# Fitting a nanobody to an aromatic and polar helical surface

How do you cover a surface where tyrosines, a phenylalanine and methionines sit among histidines, glutamines and acidic side chains? A binder has to bury the greasy parts without stranding the polar ones. That was the problem posed by this largely helical site on a Vibrio bacteriophage T5 Orf172 DNA-binding domain-containing protein, possibly represented by just one domain.

Target: MTKESKAEGCIYIILNGTNPNEIKIGLTVDPPQRLKSLFSTSVPAPFIPKKIWYVDDMREAEKIAHCYMDGHRINKKREFFFLVTPSMSHQWAKPDSEMCGFDSADFYIDQYAEVIEEHWSSNGINFKRINVASCFKSKWNN

Starting nanobody (VHH): DVQLQASGGGSVQAGGSLRLSCVASQNLDRFFVLGWYRQVPGSQRERVALILNGPISYAGSVEGRFTISRDNAKNSIYLQMNNLKPEDSAVYYCRAGNGRDYWGQGTQVTVSS

Co-folded model of the target and the binder:
């Protein structure tokens, strides 16, 4: 009898500011408020926002993204994921590597984001990318 | 430099199976992107299947019928294609990359009704 209701909101990908191989994929109805709460004293380093989307069904959108990335989940009970395997992250430490840690994270995040968007489209979820700088301009002063 | 050699294409009746192979000249662990794409004349190359360092995805039209896999010991990427349909007819290209992309030469798949 209970009908599942859609809830519009945002999906975000944020990068751990001290570990370029760690991202969080989550949902929020208020991205600036969410970032403010993530800078609390219980979080040892700031998260860096990388992708934000408006979506018309944020719970289903988050489930789809988490399912796709599940093989990289750091802890079954947490919404944190490795970007790349240990063998690939090792390349970030090489002295003459062209693929450096935080710079490499953007490339990998872009690749995952494109696939996630394709999965959302295939599942009838409408989405729109939000410019991260525009979204957090008044609250992103650090 | 990186070279990719694709093989395994051919002609098959609808409902049949084919297995494509792509051998890389380097260890696959150096590539973030491993995948198969296909192209019919007059169209853009389209994604069929991807491995992005772990997570696997398929185009909706092939999900459940095609399986991408890899064998690191042989530096090889595979595409197992089952229950083939005439609309699967195309030139199939393998892709490997980590920033810069490398492409195989293509292998023709033709499915007769």
């Amino acid at each position: 009898m209970t009908k599942e209701s859609k809830a519009e909101g945002c999906i975000y990908i944020i990068l751990n500011g001290t570990n370029p191989n760690e991202i969080k994929i989550g949902l929020t109805v208020d991205p600036p408020q969410r970032l403010k709460s993530l800078f609390s004293t219980s979080v040892p380093a700031p998260f860096i926002p990388k992708k934000i989307w408006y979506v018309d069904d944020m719970r289903e959108a988050e489930k789809i993204a988490h399912c796709y990335m599940d093989g990289h989940r750091i802890n079954k009970k947490r919404e944190f994921f490795f970007l790349v395997t240990p063998s690939m992250s090792h390349q970030w430490a090489k002295p003459d590597s062209e693929m450096c840690g935080f710079d490499s994270a953007d490339f990998y995040i872009d690749q995952y984001a494109e696939v996630i968007e394709e999965h959302w489209s295939s599942n009838g979820i409408n989405f729109k990318r939000i410019n991260v700088a525009s979204c957090f301009k008044s609250k992103w002063n650090n | 430099d990186v070279q990719l050699q694709a093989s395994g294409g051919g002609s098959v009746q609808a409902g049949g199976s084919l297995r494509l192979s792509c051998v890389a000249s380097q260890n696959l662990d150096r590539f973030f992107v491993l995948g198969w794409y296909r192209q019919v004349p007059g169209s853009q190359r389209e994604r069929v299947a991807l491995i992005l360092n772990g997570p696997i995805s398929y185009a909706g039209s092939v999900e459940g019928r095609f399986t991408i896999s890899r064998d690191n010991a042989k530096n090889s990427i595979y595409l197992q294609m089952n229950n083939l349909k005439p609309e699967d007819s195309a030139v199939y290209y393998c892709r490997a990359g980590n920033g810069r992309d490398y492409w195989g030469q293509g292998t023709q798949v033709t499915v007769s009704s």

All structures were computed, and each effect came from comparing modelled interfaces rather than from measurement. Numbering runs sequentially along each chain, not by an antibody scheme. Every substitution was in the binder, and each mutant was built on and compared with the best design up to that point, the working design.

## 1. G54→D

Once G54→D was introduced, the nanobody became a tighter predicted binder, and the substitution was kept. In CDR2, glycine had only grazed target H72, while aspartate lightly brushed G71, H72 and T85. Binder N53 lost its packing against target T85, and binder P55 against target Y112. A short polar group plausibly suited this polar edge, though the contacts did not explain the gain.

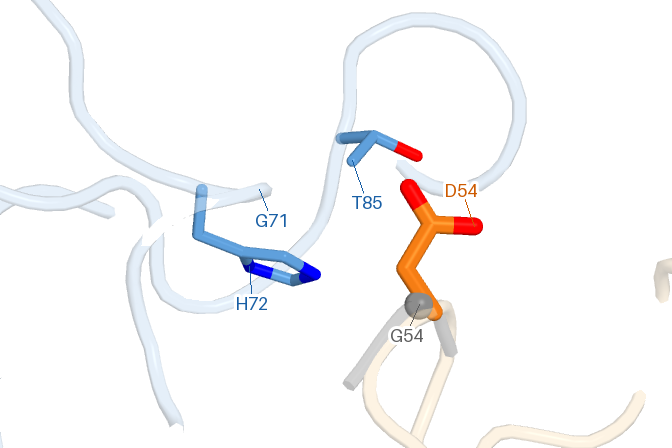
G54→D near target G71, H72 and T85, with the old side chain gray, the new one orange and target residues blue. These views use one predicted model apiece and draw its polar contacts as dashes; only those that persist from model to model count as bonds in the text.

## 2. G99→L

Adding G99→L weakened predicted binding. This CDR3 glycine had skimmed target M99 and F107, and leucine settled against S104 and F107. However, binder F32 came away from target V84, and binder N98 lost its hydrogen bond to target Y108. The new packing may not have repaid the disturbance elsewhere.

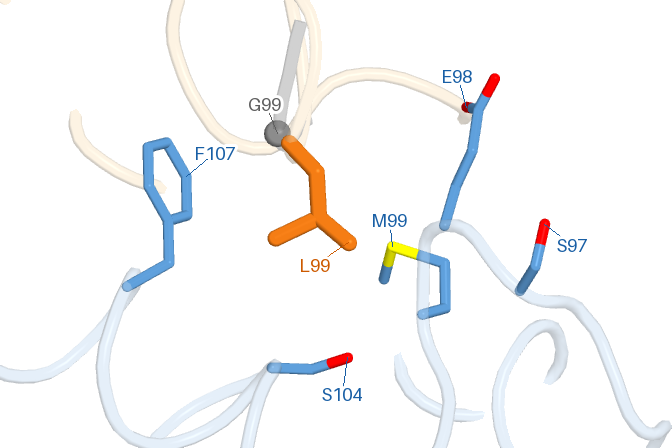
G99→L with target M99, S104 and F107.

## 3. D29→S + N98→S

It seemed from the model that D29→S + N98→S was unfavorable to binding. In CDR1, position 29 traded faint contact with target M88 and Q91 for a backbone hydrogen bond to W92. In CDR3, N98 had rested against target M99 and hydrogen-bonded to Y108, whereas serine only grazed F107 and Y108. Serine may have been too short, but neither substitution was tested alone.

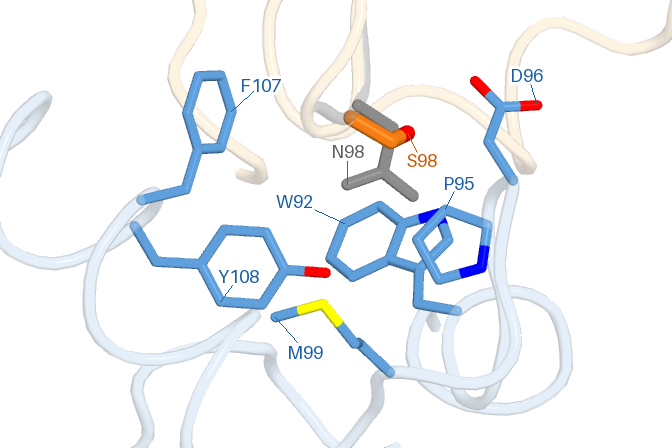
N98→S with target M99, F107 and Y108.

## 4. L52→F

Applied to this binder, L52→F was predicted to be severely detrimental. The CDR2 leucine had nestled against target Q111 and Y112, and with phenylalanine the complex could not be modelled reliably. A rigid ring may not have fitted the space that leucine occupied.

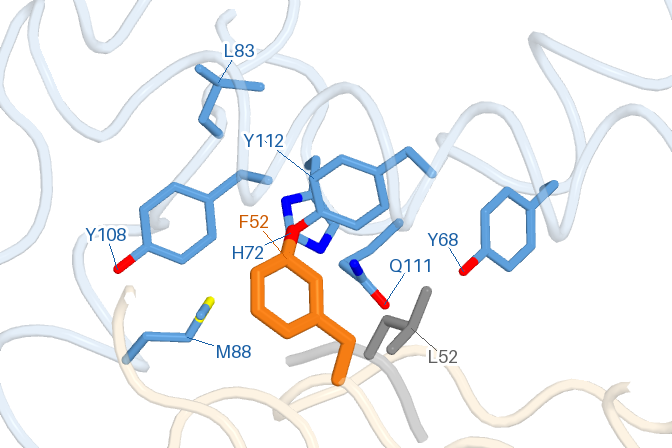
L52→F with target Q111, Y112 and nearby residues.

## 5. F32→L

One would expect the F32→L mutant to bind far more weakly than the working design. The CDR1 ring had spanned target V84, Y108, Q111 and Y112, but leucine held only V84 and Y108, suggesting that a broad aromatic face mattered. Binder N98 also lost its hydrogen bond to target Y108. New contacts from binder N53, D101 and Y102, to target T85, F107 and E98 respectively, did not compensate.

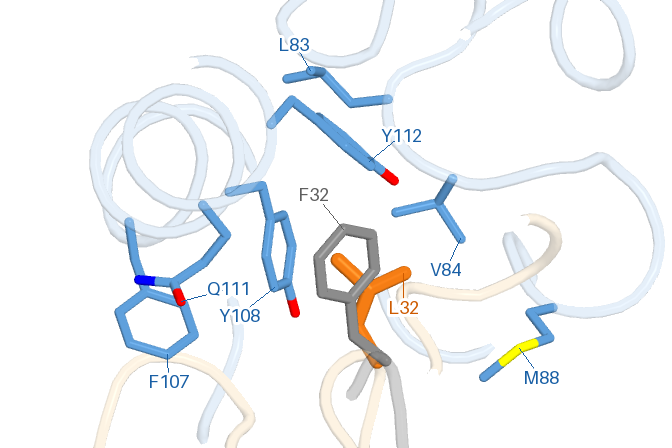
F32→L with target V84, Y108, Q111 and Y112.

## 6. N53→Q + G99→L

With N53→Q + G99→L in place, the nanobody became a much weaker predicted binder, with no dependable binding geometry. N53 in CDR2 had hydrogen-bonded to target H72 and T85, including the T85 backbone, while lying against H72, V84 and M88. G99→L alone had been less damaging, so the longer glutamine probably added to the harm by misplacing the amide.

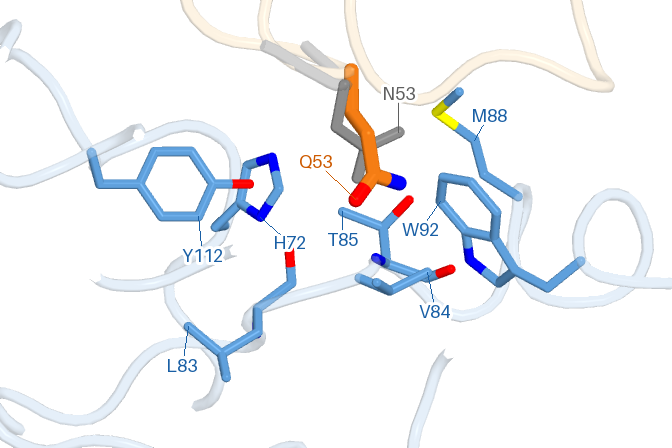
N53→Q with target H72, V84, T85 and M88.

## 7. N98→R

Adding N98→R was expected to make binding weaker. Arginine reached the backbone of target Q91 and leaned on Y108, but gave up asparagine's contact with M99 and hydrogen bond to Y108. A compact amide apparently suited this spot better than a long cation.

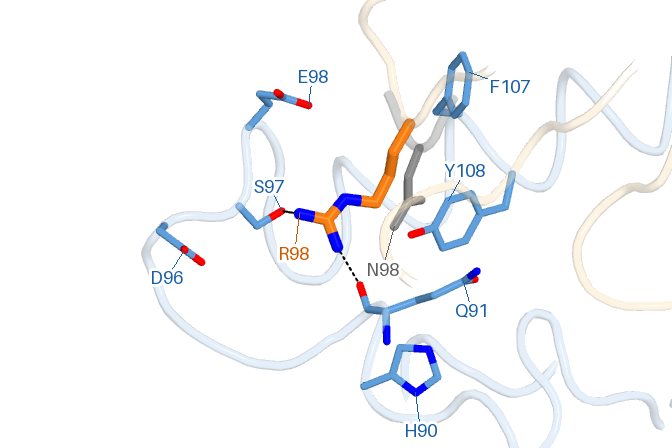
N98→R with target Q91, F107 and Y108.

## 8. L28→I + G99→R

In the model, L28→I + G99→R appeared favorable to binding, and both substitutions were carried forward. Neither leucine nor isoleucine at CDR1 position 28 touched the target consistently. R99 lightly brushed target D103, S104 and F107, where glycine had skimmed M99 and F107. A positive charge near D103 could have helped, but the pair's effects were not separated. Binder N98 lost its hydrogen bond to target Y108, so that bond was evidently dispensable.

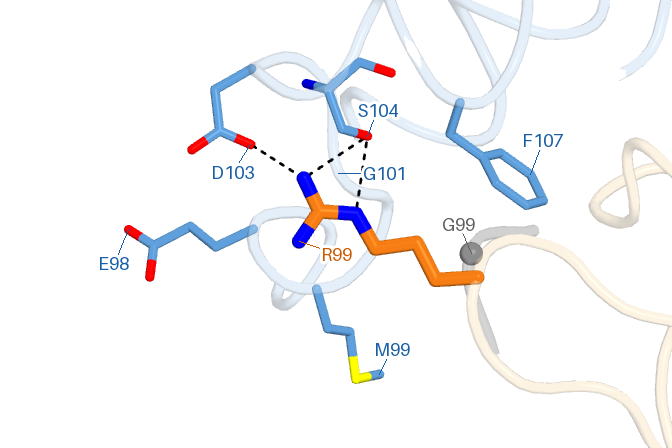
G99→R with target M99, D103, S104 and F107.

## 9. L52→A

L52→A was predicted to be highly detrimental to binding, and no credible arrangement of the complex emerged. A methyl group was presumably too small to replace leucine's cover over target Q111 and Y112.

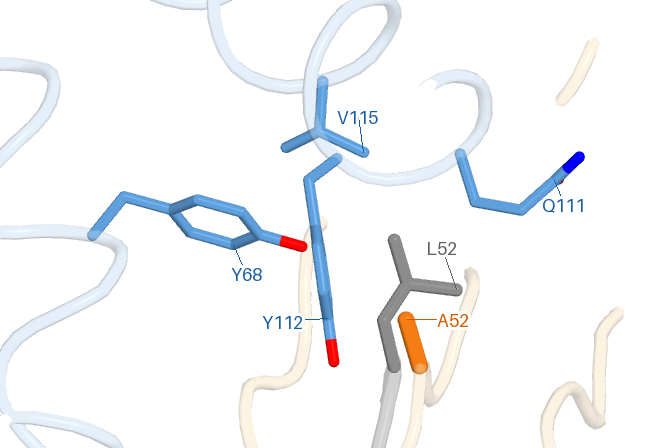
L52→A with target Y68, Q111, Y112 and V115.

## 10. L52→N

One would expect the L52→N mutant to bind much more weakly, and its placement on the target was again uncertain. Asparagine is close to leucine in size, but polar. Taken with phenylalanine and alanine, this suggested that the spot beside target Q111 and Y112 required both the right size and a nonpolar surface.

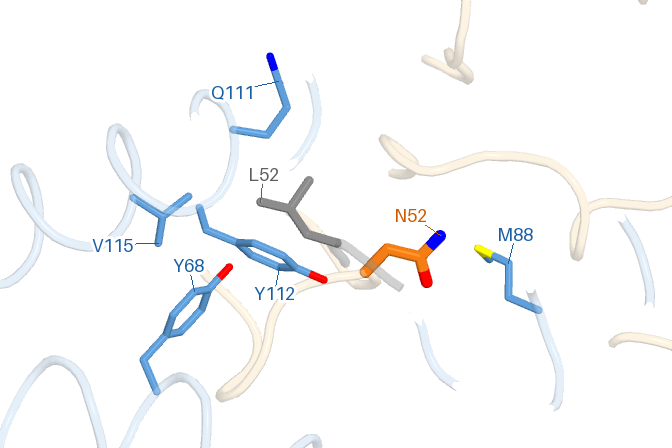
L52→N laid onto the earlier design's pose, with target Q111, Y112 and nearby residues.

## 11. F31→W

Once F31→W was introduced, predicted binding was neither tighter nor weaker, and F31 stayed. Both rings only glanced off target M88. This CDR1 position was probably too peripheral for a larger aromatic to matter.

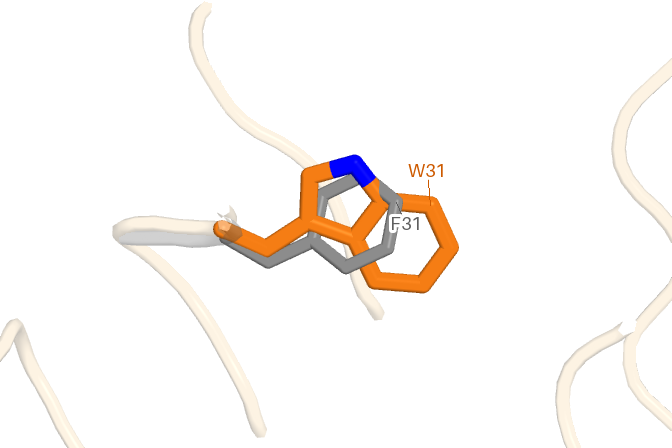
F31→W, with no target residue close enough to be drawn.

## 12. P55→R

Adding P55→R made little predicted difference, so proline was retained. Arginine kept this CDR2 position's contacts with target Y68 and H72 and added Y112. Binder N53 and D54 gained hydrogen bonds to target H72, and binder V33 met target F107. Arginine's aliphatic stem may have stood in for the proline ring, but the extra contacts brought no net benefit.

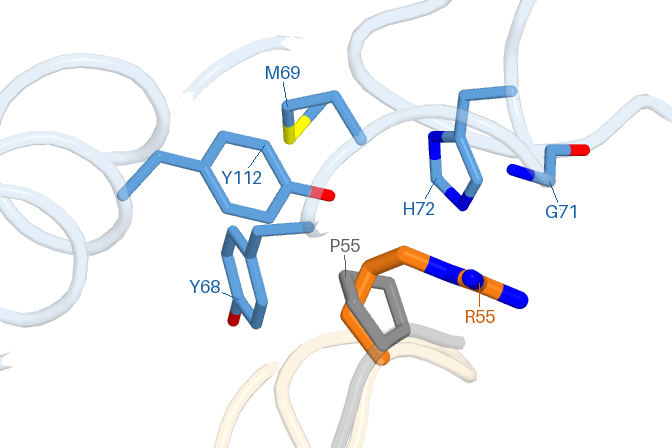
P55→R with target Y68, H72 and Y112.

## 13. R95→Q

R95→Q seemed favorable to modelled binding and joined the working design. At the base of CDR3, arginine had only grazed target Q111, and glutamine made no lasting contact. The contacts did not account for the gain. Removing an unpartnered charge or letting the loop settle differently were both possibilities.

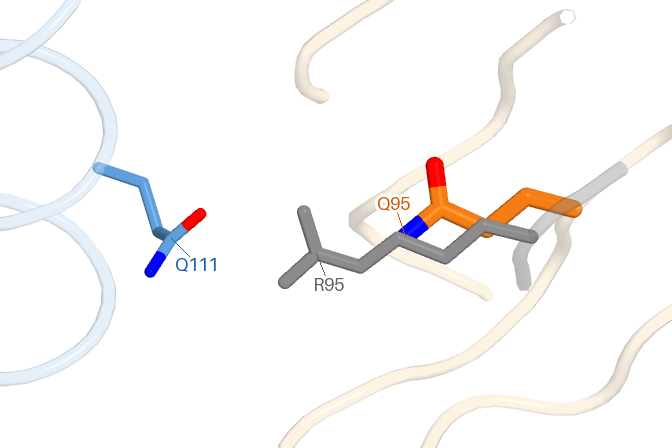
R95→Q with target Q111.

## 14. F32→W + N98→I

Applied together, F32→W + N98→I were predicted to harm binding badly. F32 had by now been covering target V84, M88, F107, Y108, Q111 and Y112. Tryptophan kept V84 and Y108, shifted toward H72 and T85, and hydrogen-bonded to Y112. I98 kept target M99 and added W92, and binder R99 met target S104.

Meanwhile, binder N53 lost its packing against target V84, as did binder D54 and P55 against target H72. The larger ring may have crowded CDR2, though isoleucine could have shared the blame.

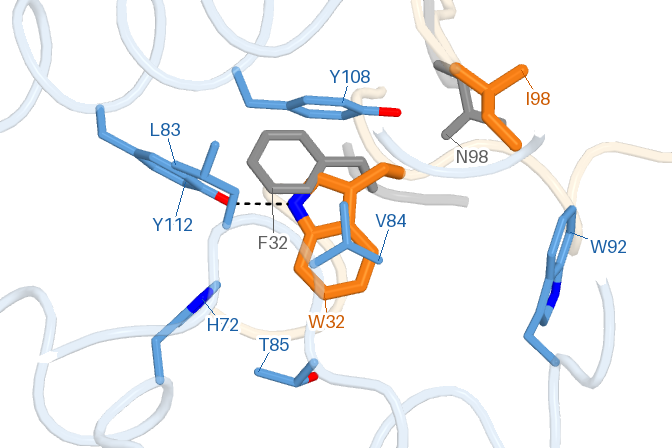
F32→W + N98→I with target H72, V84, T85, W92, Y108 and Y112.

## 15. D54→Y

The D54→Y mutant would be expected to bind far more weakly than the working design. Aspartate had come to rest against target H72, and tyrosine lay against both G71 and H72. That wider contact did not explain the drop. Since aspartate had also beaten glycine, its small size combined with its charge may have been what suited this edge.

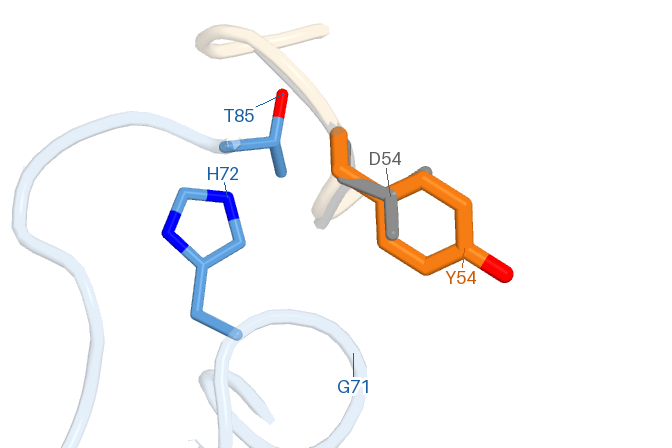
D54→Y with target G71, H72 and T85.

## 16. F32→V

Once F32→V was introduced, the nanobody became a far weaker predicted binder. Valine kept target V84, M88 and Y108 but lost F107, Q111 and Y112. Binder D54, P55 and N98 also came away from target H72, Y112 and M99, respectively. New contacts, including a salt bridge from binder R47 to target E114, did not make up for this. Like leucine, valine was probably too small to bridge the patch.

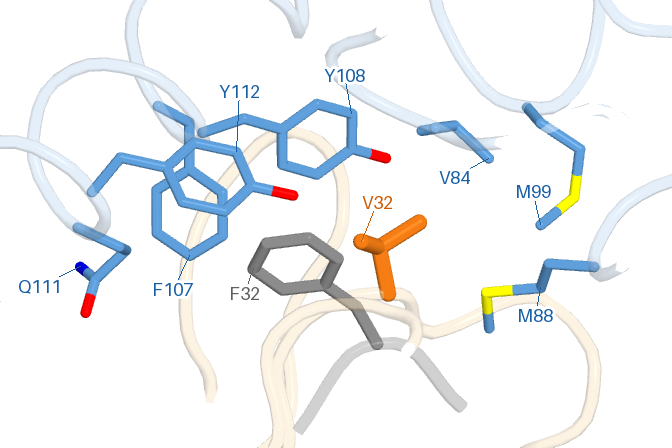
F32→V with target V84, M88, F107, Y108, Q111 and Y112.

## 17. N98→R

Adding N98→R to the updated working design was expected to make binding much weaker, a steeper loss than in mutant 7. Asparagine had sat against target M99, whereas arginine merely brushed D96, M99 and F107. Binder F32 also lost target V84, M88 and F107, suggesting that the long side chain unsettled the central contact.

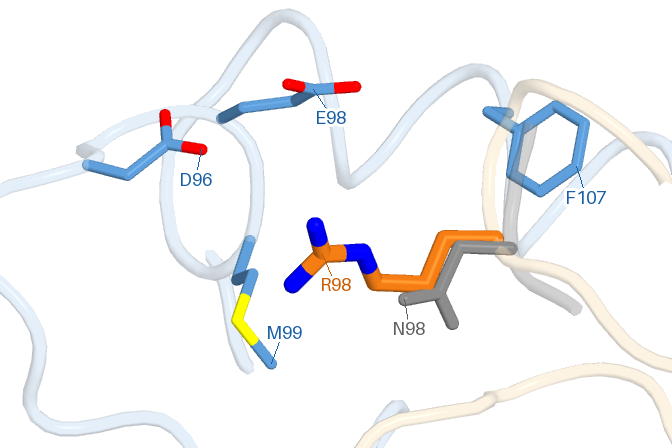
N98→R with target D96, E98, M99 and F107.

## What this target wants from a binder

The best design was mutant 13, carrying L28→I + G54→D + R95→Q + G99→R. Its interface was modelled with confidence, and it was predicted to bind far better than the starting nanobody.

Final sequence: DVQLQASGGGSVQAGGSLRLSCVASQNIDRFFVLGWYRQVPGSQRERVALILNDPISYAGSVEGRFTISRDNAKNSIYLQMNNLKPEDSAVYYCQAGNRRDYWGQGTQVTVSS

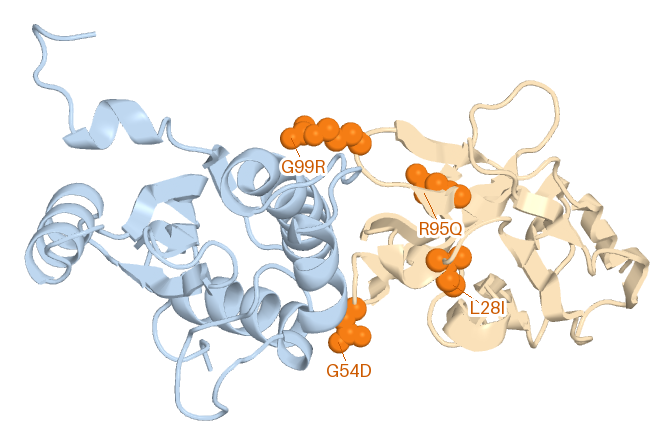
The whole final complex, with the target pale blue, the binder pale orange and side chains that differ from the start as orange spheres.

The predictions favored a closely fitted hydrophobic center: binder F32 across target V84, M88, F107, Y108, Q111 and Y112, and binder L52 against target Q111 and Y112. Around it they favored compact polar side chains, with binder N53 hydrogen-bonding to target T85, D54 beside target H72, and N98 against target M99.

At the margins, binder R99 lay along target M99 and F107 and hydrogen-bonded to the D103 backbone, although it was only tested together with I28. Neutral glutamine was preferred to arginine at binder position 95, while positions 31 and 55 tolerated the alternatives tried. The salt bridge from framework R47 to target E118 was present at both start and finish, but was never tested directly.

The predictions argued against resizing binder F32 or L52, making position 52 polar, putting bulky side chains at 53, 54 or 98, and using leucine at 99. Extra contacts were no guarantee of tighter predicted binding, especially when they came at the expense of those made by F32.